# Designing a minibinder for a Thermosulfurimonas Uma2 family endonuclease

The binder covers a surface of this Uma2 family endonuclease from Thermosulfurimonas where strands meet a helical stretch. Hydrophobic side chains lie among polar and charged ones, offering both nonpolar packing and salt bridges.

Target sequence: MTYPPSPRRPSNGSEVMGEAARVPVRYTVSDWETWEGDWELIYGQPVAMVAPALRHQWLVYRLTRELMDQFEACEKARCLALPGVAWEVAEDTVLVPDLVVVCEEDLDQKRLLRTPEMVIEVVSPHTRKLDETVKFEICAREGVRYYVLVYPEKRLAKVWRLSEGRYVKEGDFFQGSARFGDLTCPAEMDFTRIFSEGP

Starting binder, 89 residues: MTREERRELYILLIRITMALNALGYEDLLDEIFEAMFSDDDELEEEAEEQYQRLMASASESERRMLEDAYQAYKYAARQIKKALREANQ

This is the structural model for those sequences.
């Protein structure tokens, strides 16, 4: 931990949760803005971001390019695939997904204040549990139409689509293409190409 | 489980995850999550024993972080097991 968060709040007492349990300090976006280093904030909890490995960044680039080639051809809306942007979900929550899809966004904004249409996370060991649990739930609740988890070492993409407020599994892709028809600019991602080892 | 209870559970899971990741114990994290979502006392005992060994060998600063996470784990495990048993009615 490169520097401490703001001072802890007093505990709420032992009788509700048992004597050894404590209520964690909860930080806000205002606190988050003052921190050095790269952090997410999730339900008021600081989450350090680890510098990504080369394969992680290469996959983010491959995913970005796959989408942008199609979005540039789309005449329905100006849609963008943006890597590594901060998304202020709530006063106590700022996510920094590896890749988001947004349409008609004001690029002079310093962070995203609206729900993206898609979130892609390239999973690392340090983030896997949060990507699979709490971030999954936040994205569904906020109306993100597609949630995608890409596992570099397994060469696997897991795809969920939002339906009636819940994610429905579209598939697990070790190869082949996934279609994202519910995007404003529909797109297809070829995971055979994305996971290829060669040029 | 209510929405608020679920949110409090995730706060605890984030704290456990960050503490164990900072110390490089990702394998214990997997064991803890498995124990939390099972009604298997042997898995819980094994996770607890590994946690206690880790705390015993930790530096003073690491021990404080681990102790806070340990209390969060114990509370979260009780709440999850209660919820799982109620869902099986």
């Amino acid at each position: 931990m490169t520097y401490p968060p703001s001072p802890r709040r007093p505990s709420n007492g032992s009788e509700v949760m048992g004597e050894a349990a404590r209520v964690p300090v909860r930080y806000t976006v205002s606190d988050w803005e003052t921190w050095e280093g790269d952090w997410e904030l999730i339900y008021g909890q600081p989450v350090a971001m680890v510098a990504p490995a080369l394969r992680h960044q290469w996959l983010v680039y491959r995913l970005t390019r796959e989408l942008m080639d199609q979005f540039e051809a789309c005449e329905k809306a100006r849609c963008l695939a943006l890597p590594g942007v901060a998304w202020e979900v709530a006063e106590d929550t700022v996510l920094v997904p590896d890749l988001v899809v947004v349409c008609e966004e004001d690029l002079d904004q310093k962070r995203l204040l609206r729900t993206p249409e898609m979130v892609i996370e390239v999973v690392s060991p340090h983030t896997r549990k949060l990507d699979e649990t709490v971030k999954f739930e936040i994205c569904a609740r906020e109306g993100v139409r597609y949630y995608v988890l890409v596992y570099p070492e397994k060469r696997l993409a897991k795809v969920w689509r939002l339906s009636e407020g819940r994610y429905v599994k579209e598939g697990d892709f070790f190869q082949g293409s996934a279609r994202f028809g519910d995007l404003t600019c529909p797109a297809e991602m070829d995971f055979t190409r994305i996971f290829s080892e060669g040029p | 489980m209510t929405r608020e209870e679920r949110r409090e559970l995730y706060i605890l899971l984030i704290r456990i995850t960050m503490a164990l990741n900072a110390l490089g114990y990702e394998d214990l994290l997997d064991e803890i999550f498995e124990a939390m979502f099972s009604d298997d006392d042997e898995l819980e005992e094994e996770a607890e024993e590994q946690y206690q060994r880790l705390m015993a060998s930790a530096s003073e600063s690491e021990r404080r972080m681990l102790e806070d996470a340990y209390q969060a784990y114990k509370y979260a495990a009780r709440q999850i097991k209660k919820a799982l048993r109620e869902a099986n009615q």

All structures and binding outcomes here come from computation, and none is measured experimentally. Each trial modifies the best design so far, called the template. Residues belong to the binder unless marked as the target's.

## Trial 1: T17Q and M18V

Together, T17Q and M18V are predicted to impair binding. In helix 1, T17 rests against target L130, whereas Q17 has no consistent partner. Position 18 trades target V47 for target I42, Q45 and V134 as the binder adopts a different pose, so new contacts need not mean a better fit.

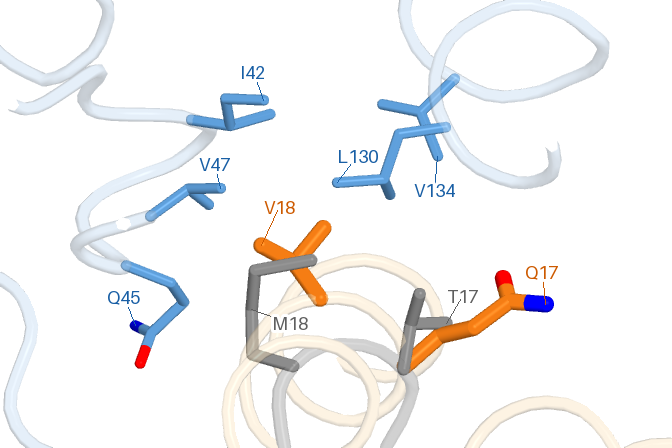
T17Q and M18V near target I42, Q45, V47, L130 and V134, with the old binder superimposed on the new pose (old side chains gray, new orange, target blue). In every panel, a dashed line is a polar contact in that particular model; only those that persist from model to model count as bonds in the text.

## Trial 2: E8I, M18L and L29P

The variant with E8I, M18L and L29P ranks lower. In the template, E8 forms a salt bridge with target R26, M18 meets target V47, and L29 meets target K129. The variant cannot be placed reliably; the lost charge or a proline disrupting helix 2 could be responsible.

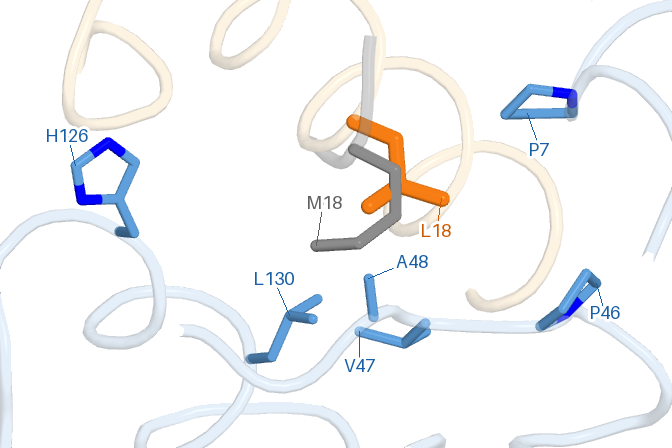
M18L near target P46, V47, A48 and L130.

## Trial 3: R7W and D30E

R7W with D30E is predicted to be strongly deleterious. R7, although near the positive target R26, lies against target Y43 and pairs with target D92, while D30 bridges target R128 and K129. The new pose is uncertain, but tryptophan cannot form a salt bridge, and the longer glutamate may misplace its charge.

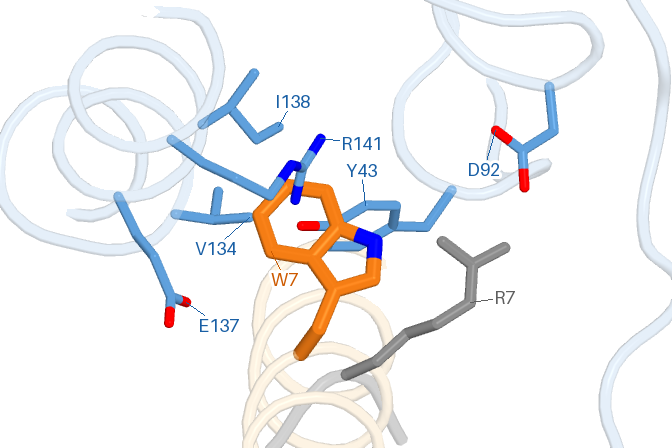
R7W, superimposed on the earlier pose, near target Y43, D92 and E137.

## Trial 4: E8Q and I11V

E8Q plus I11V is predicted to be neutral and is not kept. The pose shifts, Q8 loses the bridge to target R26, and the smaller V11 retains target P24 and Q45 but gives up target Y43. Those two lost contacts appear dispensable here.

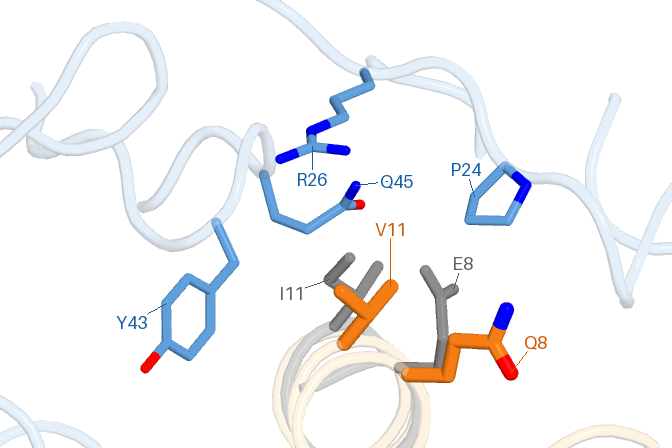
E8Q and I11V beside target P24, R26, Y43 and Q45.

## Trial 5: I11L and F33R

With I11L and F33R, the design ranks far lower. I11 normally fits against target P24, Y43 and Q45, and F33 lies along target K129. No dependable pose emerges, though an arginine beside that lysine could be repelled, and leucine's different branching may fit poorly.

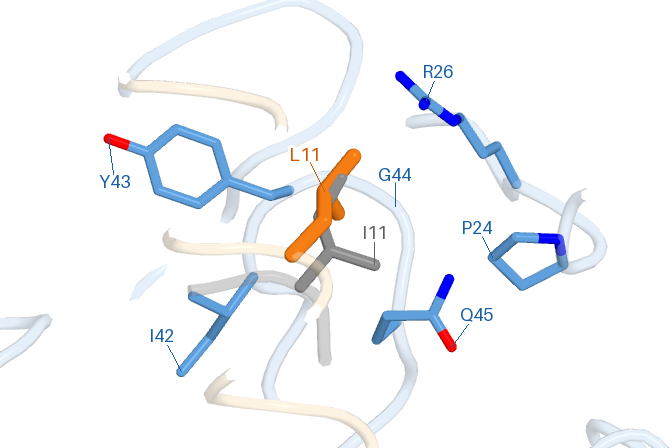
I11L near target P24, Y43 and Q45.

## Trial 6: Y10F and T17L

Combining Y10F and T17L is predicted to be deleterious. Y10 nestles among target Y43, T133, V134 and E137, and T17 meets target L130. Both replacements remove a hydroxyl, which may matter on this partly polar surface, but the variant's placement is too uncertain to tell.

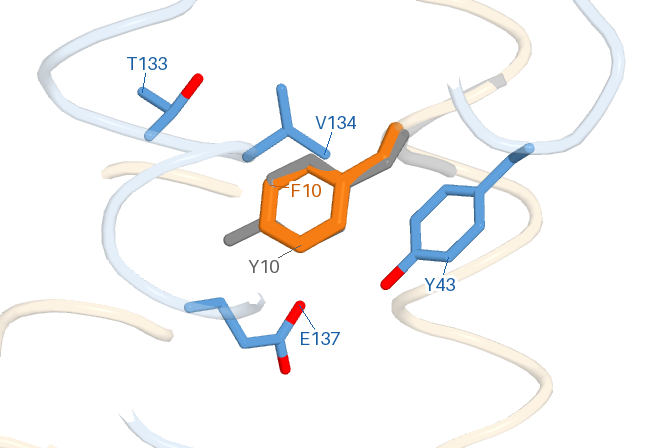
Y10F among target Y43, T133, V134 and E137.

## Trial 7: R3E

R3E leaves the ranking about the same and is not adopted. R3 has no lasting target contact, and E3 only grazes target R141, suggesting that charge matters little at this end of helix 1.

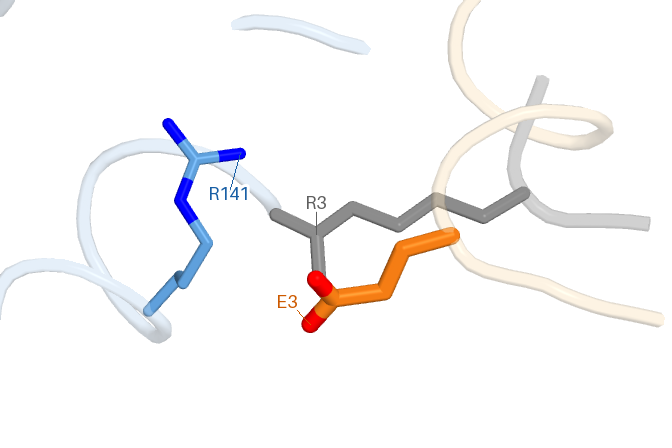
R3E beside target R141.

## Trial 8: Y10I and F33M

Y10I and F33M are predicted to impair binding severely. They remove the aromatic rings that sit against target Y43, T133, V134 and E137 (Y10) and target K129 (F33). The new contacts cannot be established, but aliphatic side chains may not reproduce that broad packing.

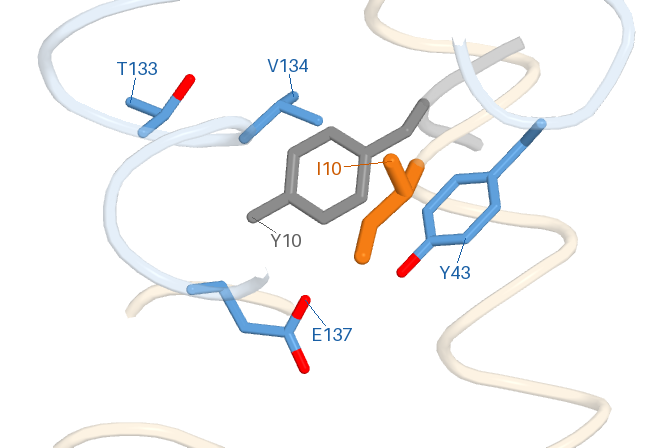
Y10I among target Y43, T133, V134 and E137.

## Trial 9: M65R and D68Y

The pair M65R and D68Y is predicted to be neutral, so the template stays. Neither helix 4 position engages the target consistently, before or after. The pose nevertheless shifts, with changes that may offset each other: E34 takes over from D30 in bridging target R128, R15 reaches target Q45, F37 reaches target T133, and T17 leaves target L130.

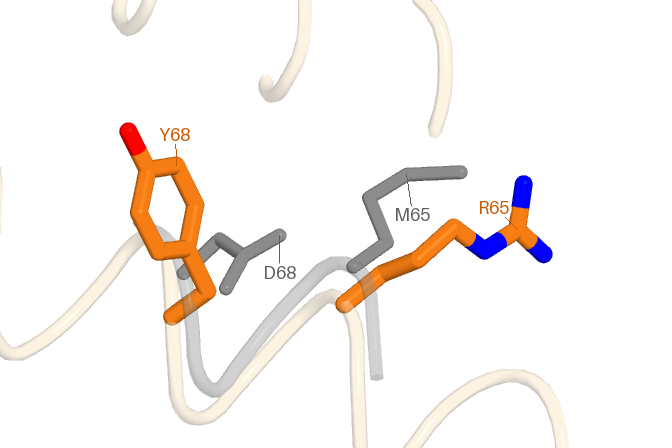
M65R and D68Y, with the old binder superimposed on the new pose and no target residue near enough to draw.

## Trial 10: I14V and M18Y

I14V with M18Y ranks lower than the template. Both positions face the target's strands, I14 at target I42 and Q45, and M18 at target V47. The resulting pose is unreliable; valine may leave a gap, while tyrosine may crowd a spot that suits flexible methionine.

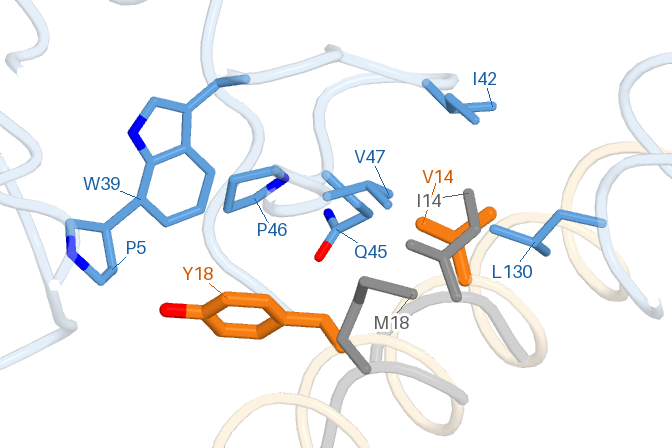
I14V and M18Y near target I42, Q45 and V47.

## Trial 11: R6Y

On its own, R6Y is predicted to be deleterious. R6 lies against target E137 and forms a salt bridge with it, while Y6 holds no stable contact. This single replacement suggests that a long, positive side chain suits the position.

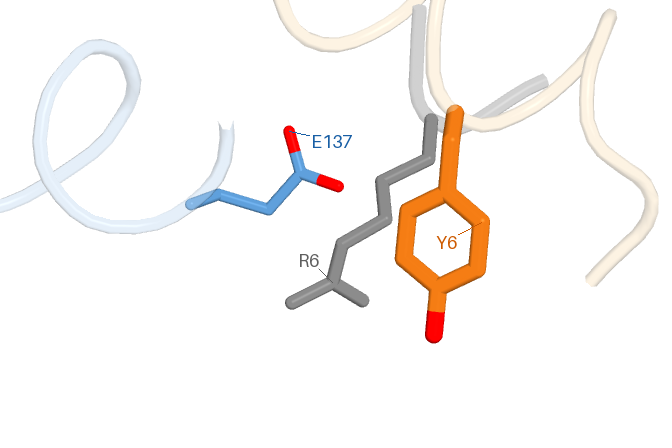
R6Y beside target E137.

## Trial 12: R15Q and A22E

R15Q and A22E are predicted to improve binding, and both enter the template. R15 leaned on target P24, whereas Q15 contacts target Q45 and hydrogen-bonds to it. E22 has no regular target partner, just like A22. A shift in pose brings F37, I80 and L84 against target T133 and separates T17 from target L130. The gain may reflect this added support from helices 2 and 4, but neither replacement can be credited alone.

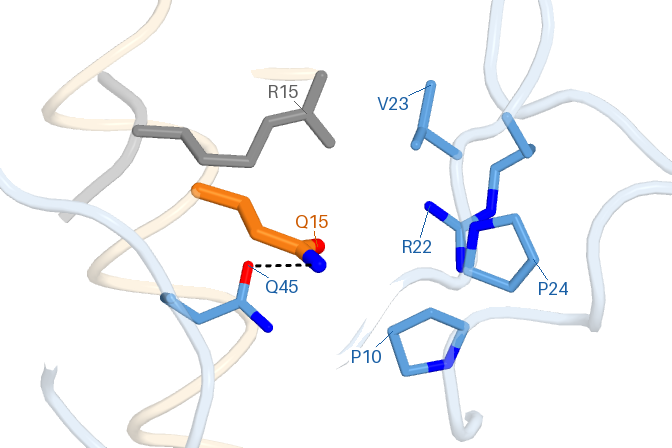
R15Q near target P24 and Q45.

## Trial 13: Y10K and I14V

Y10K plus I14V ranks far below the new template. There, Y10 adds a hydrogen bond with target E137 to its packing, and I14 still meets target I42 and Q45. Lysine could in principle pair with that glutamate, yet no trustworthy pose results, perhaps because both replacements sacrifice packing surface.

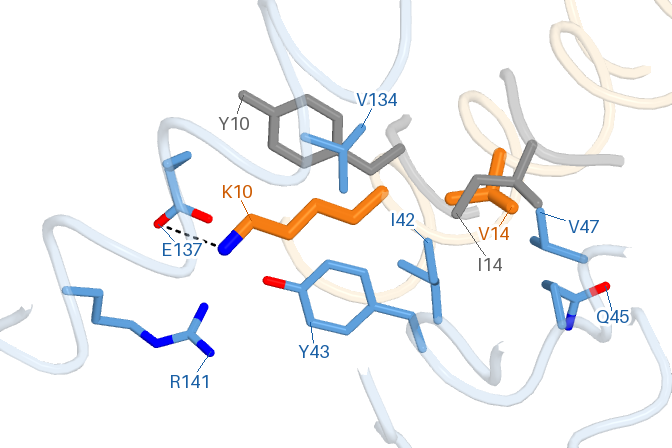
Y10K and I14V near target I42, Y43, Q45, V134 and E137.

## Trial 14: R6F, T17K and D27N

The combination of R6F, T17K and D27N is predicted to be highly deleterious. R6 pairs with target E137, T17 now meets target K129, and D27 just brushes target P125. With the variant's pose unresolved, plausible causes include the lost salt bridge and repulsion between K17 and target K129.

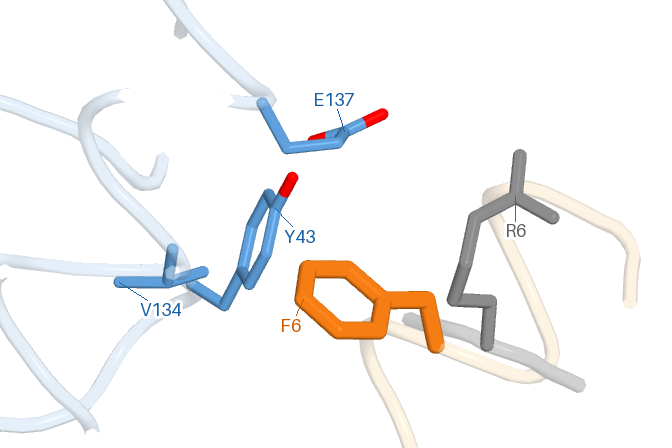
R6F near target Y43, V134 and E137.

## Trial 15: L13F

L13F is predicted to be strongly beneficial and is carried forward. L13 only skims target T133, while F13 lies against target K129 and L130; Q15 also gains contact with target P24. The larger ring probably fills space between helix 1 and the target's helix, where leucine and the hydrocarbon part of lysine offer nonpolar surface.

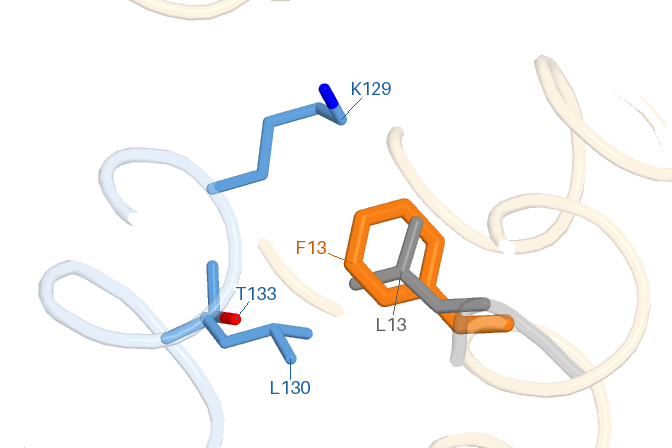
L13F beside target K129, L130 and T133.

## Trial 16: Y10T, I14V and L84H

A design carrying Y10T, I14V and L84H ranks far lower. It shrinks the side chains facing target Y43, T133, V134 and E137 (Y10) and target I42 and Q45 (I14), and puts a polar ring where L84 meets target T133. Lost packing is a likely cause, although the variant's contacts remain uncertain.

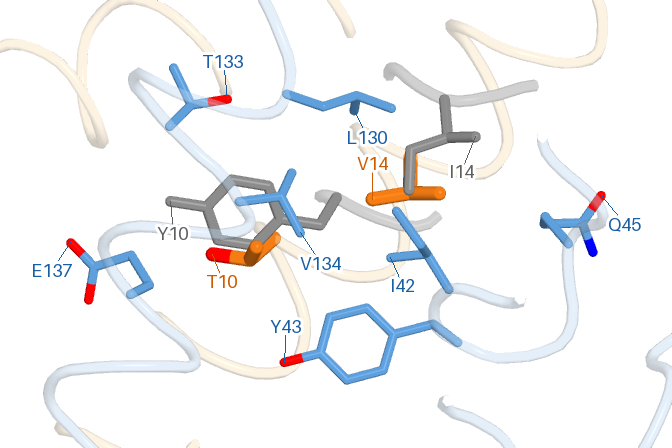
Y10T and I14V near target I42, Y43, Q45, T133, V134 and E137.

## Trial 17: Q15R, L20M and L29Y

Q15R, L20M and L29Y together rank higher and are kept. The restored R15 retains glutamine's contacts with target P24 and Q45, including the hydrogen bond, so glutamine is not required there. Position 20 still lacks a stable target contact, and Y29, like L29, only grazes target K129. Elsewhere, I14 gains target V134, and A87 loses a backbone hydrogen bond with target R166. These contacts do not clearly explain the improvement.

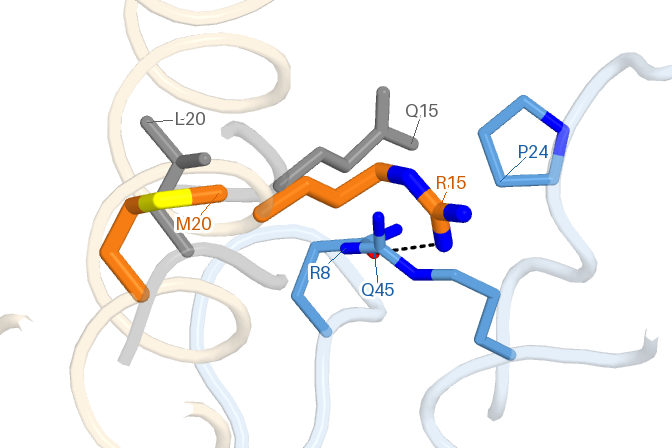
Q15R and L20M with target R8, P24 and Q45.

## What this target wants from a binder

The best design comes from trial 17. It differs from the start by L13F, L20M, A22E and L29Y, ranks far higher, and has a confidently predicted interface.

Final sequence: MTREERRELYILFIRITMAMNELGYEDLYDEIFEAMFSDDDELEEEAEEQYQRLMASASESERRMLEDAYQAYKYAARQIKKALREANQ

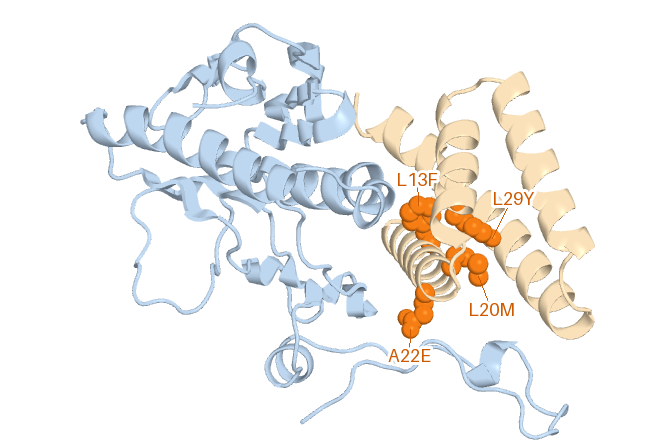
The final complex, with the target pale blue, the binder pale orange and side chains that differ from the start as orange spheres.

The predictions favor a helix 1 with substantial aromatic and hydrophobic side chains. The clearest evidence is for phenylalanine at 13, against target K129 and L130. Tyrosine at 10 spans target Y43, T133, V134 and E137, while isoleucine at 14 and methionine at 18 cover the strands. Every variant altering 10, 14 or 18 ranks lower, though always with accompanying replacements. Position 11 accommodates isoleucine or valine.

Around this core, the favored designs pair R6 with target E137, R7 with target D92, and D30 and E34 with target K129 and R128, respectively. Arginine or glutamine at 15 hydrogen-bonds to target Q45. Aromatic F33 lies along the target's helix, and hydrophobic F37, I80 and L84 gather at target T133. The salt bridge from E8 appears optional.

The predictions argue against an aromatic residue at 6. More tentatively, since these changes come in combinations, they disfavor shrinking 10 or 14, removing the charge at 7, putting proline in helix 2, and placing positive side chains at 17 or 33 near target K129.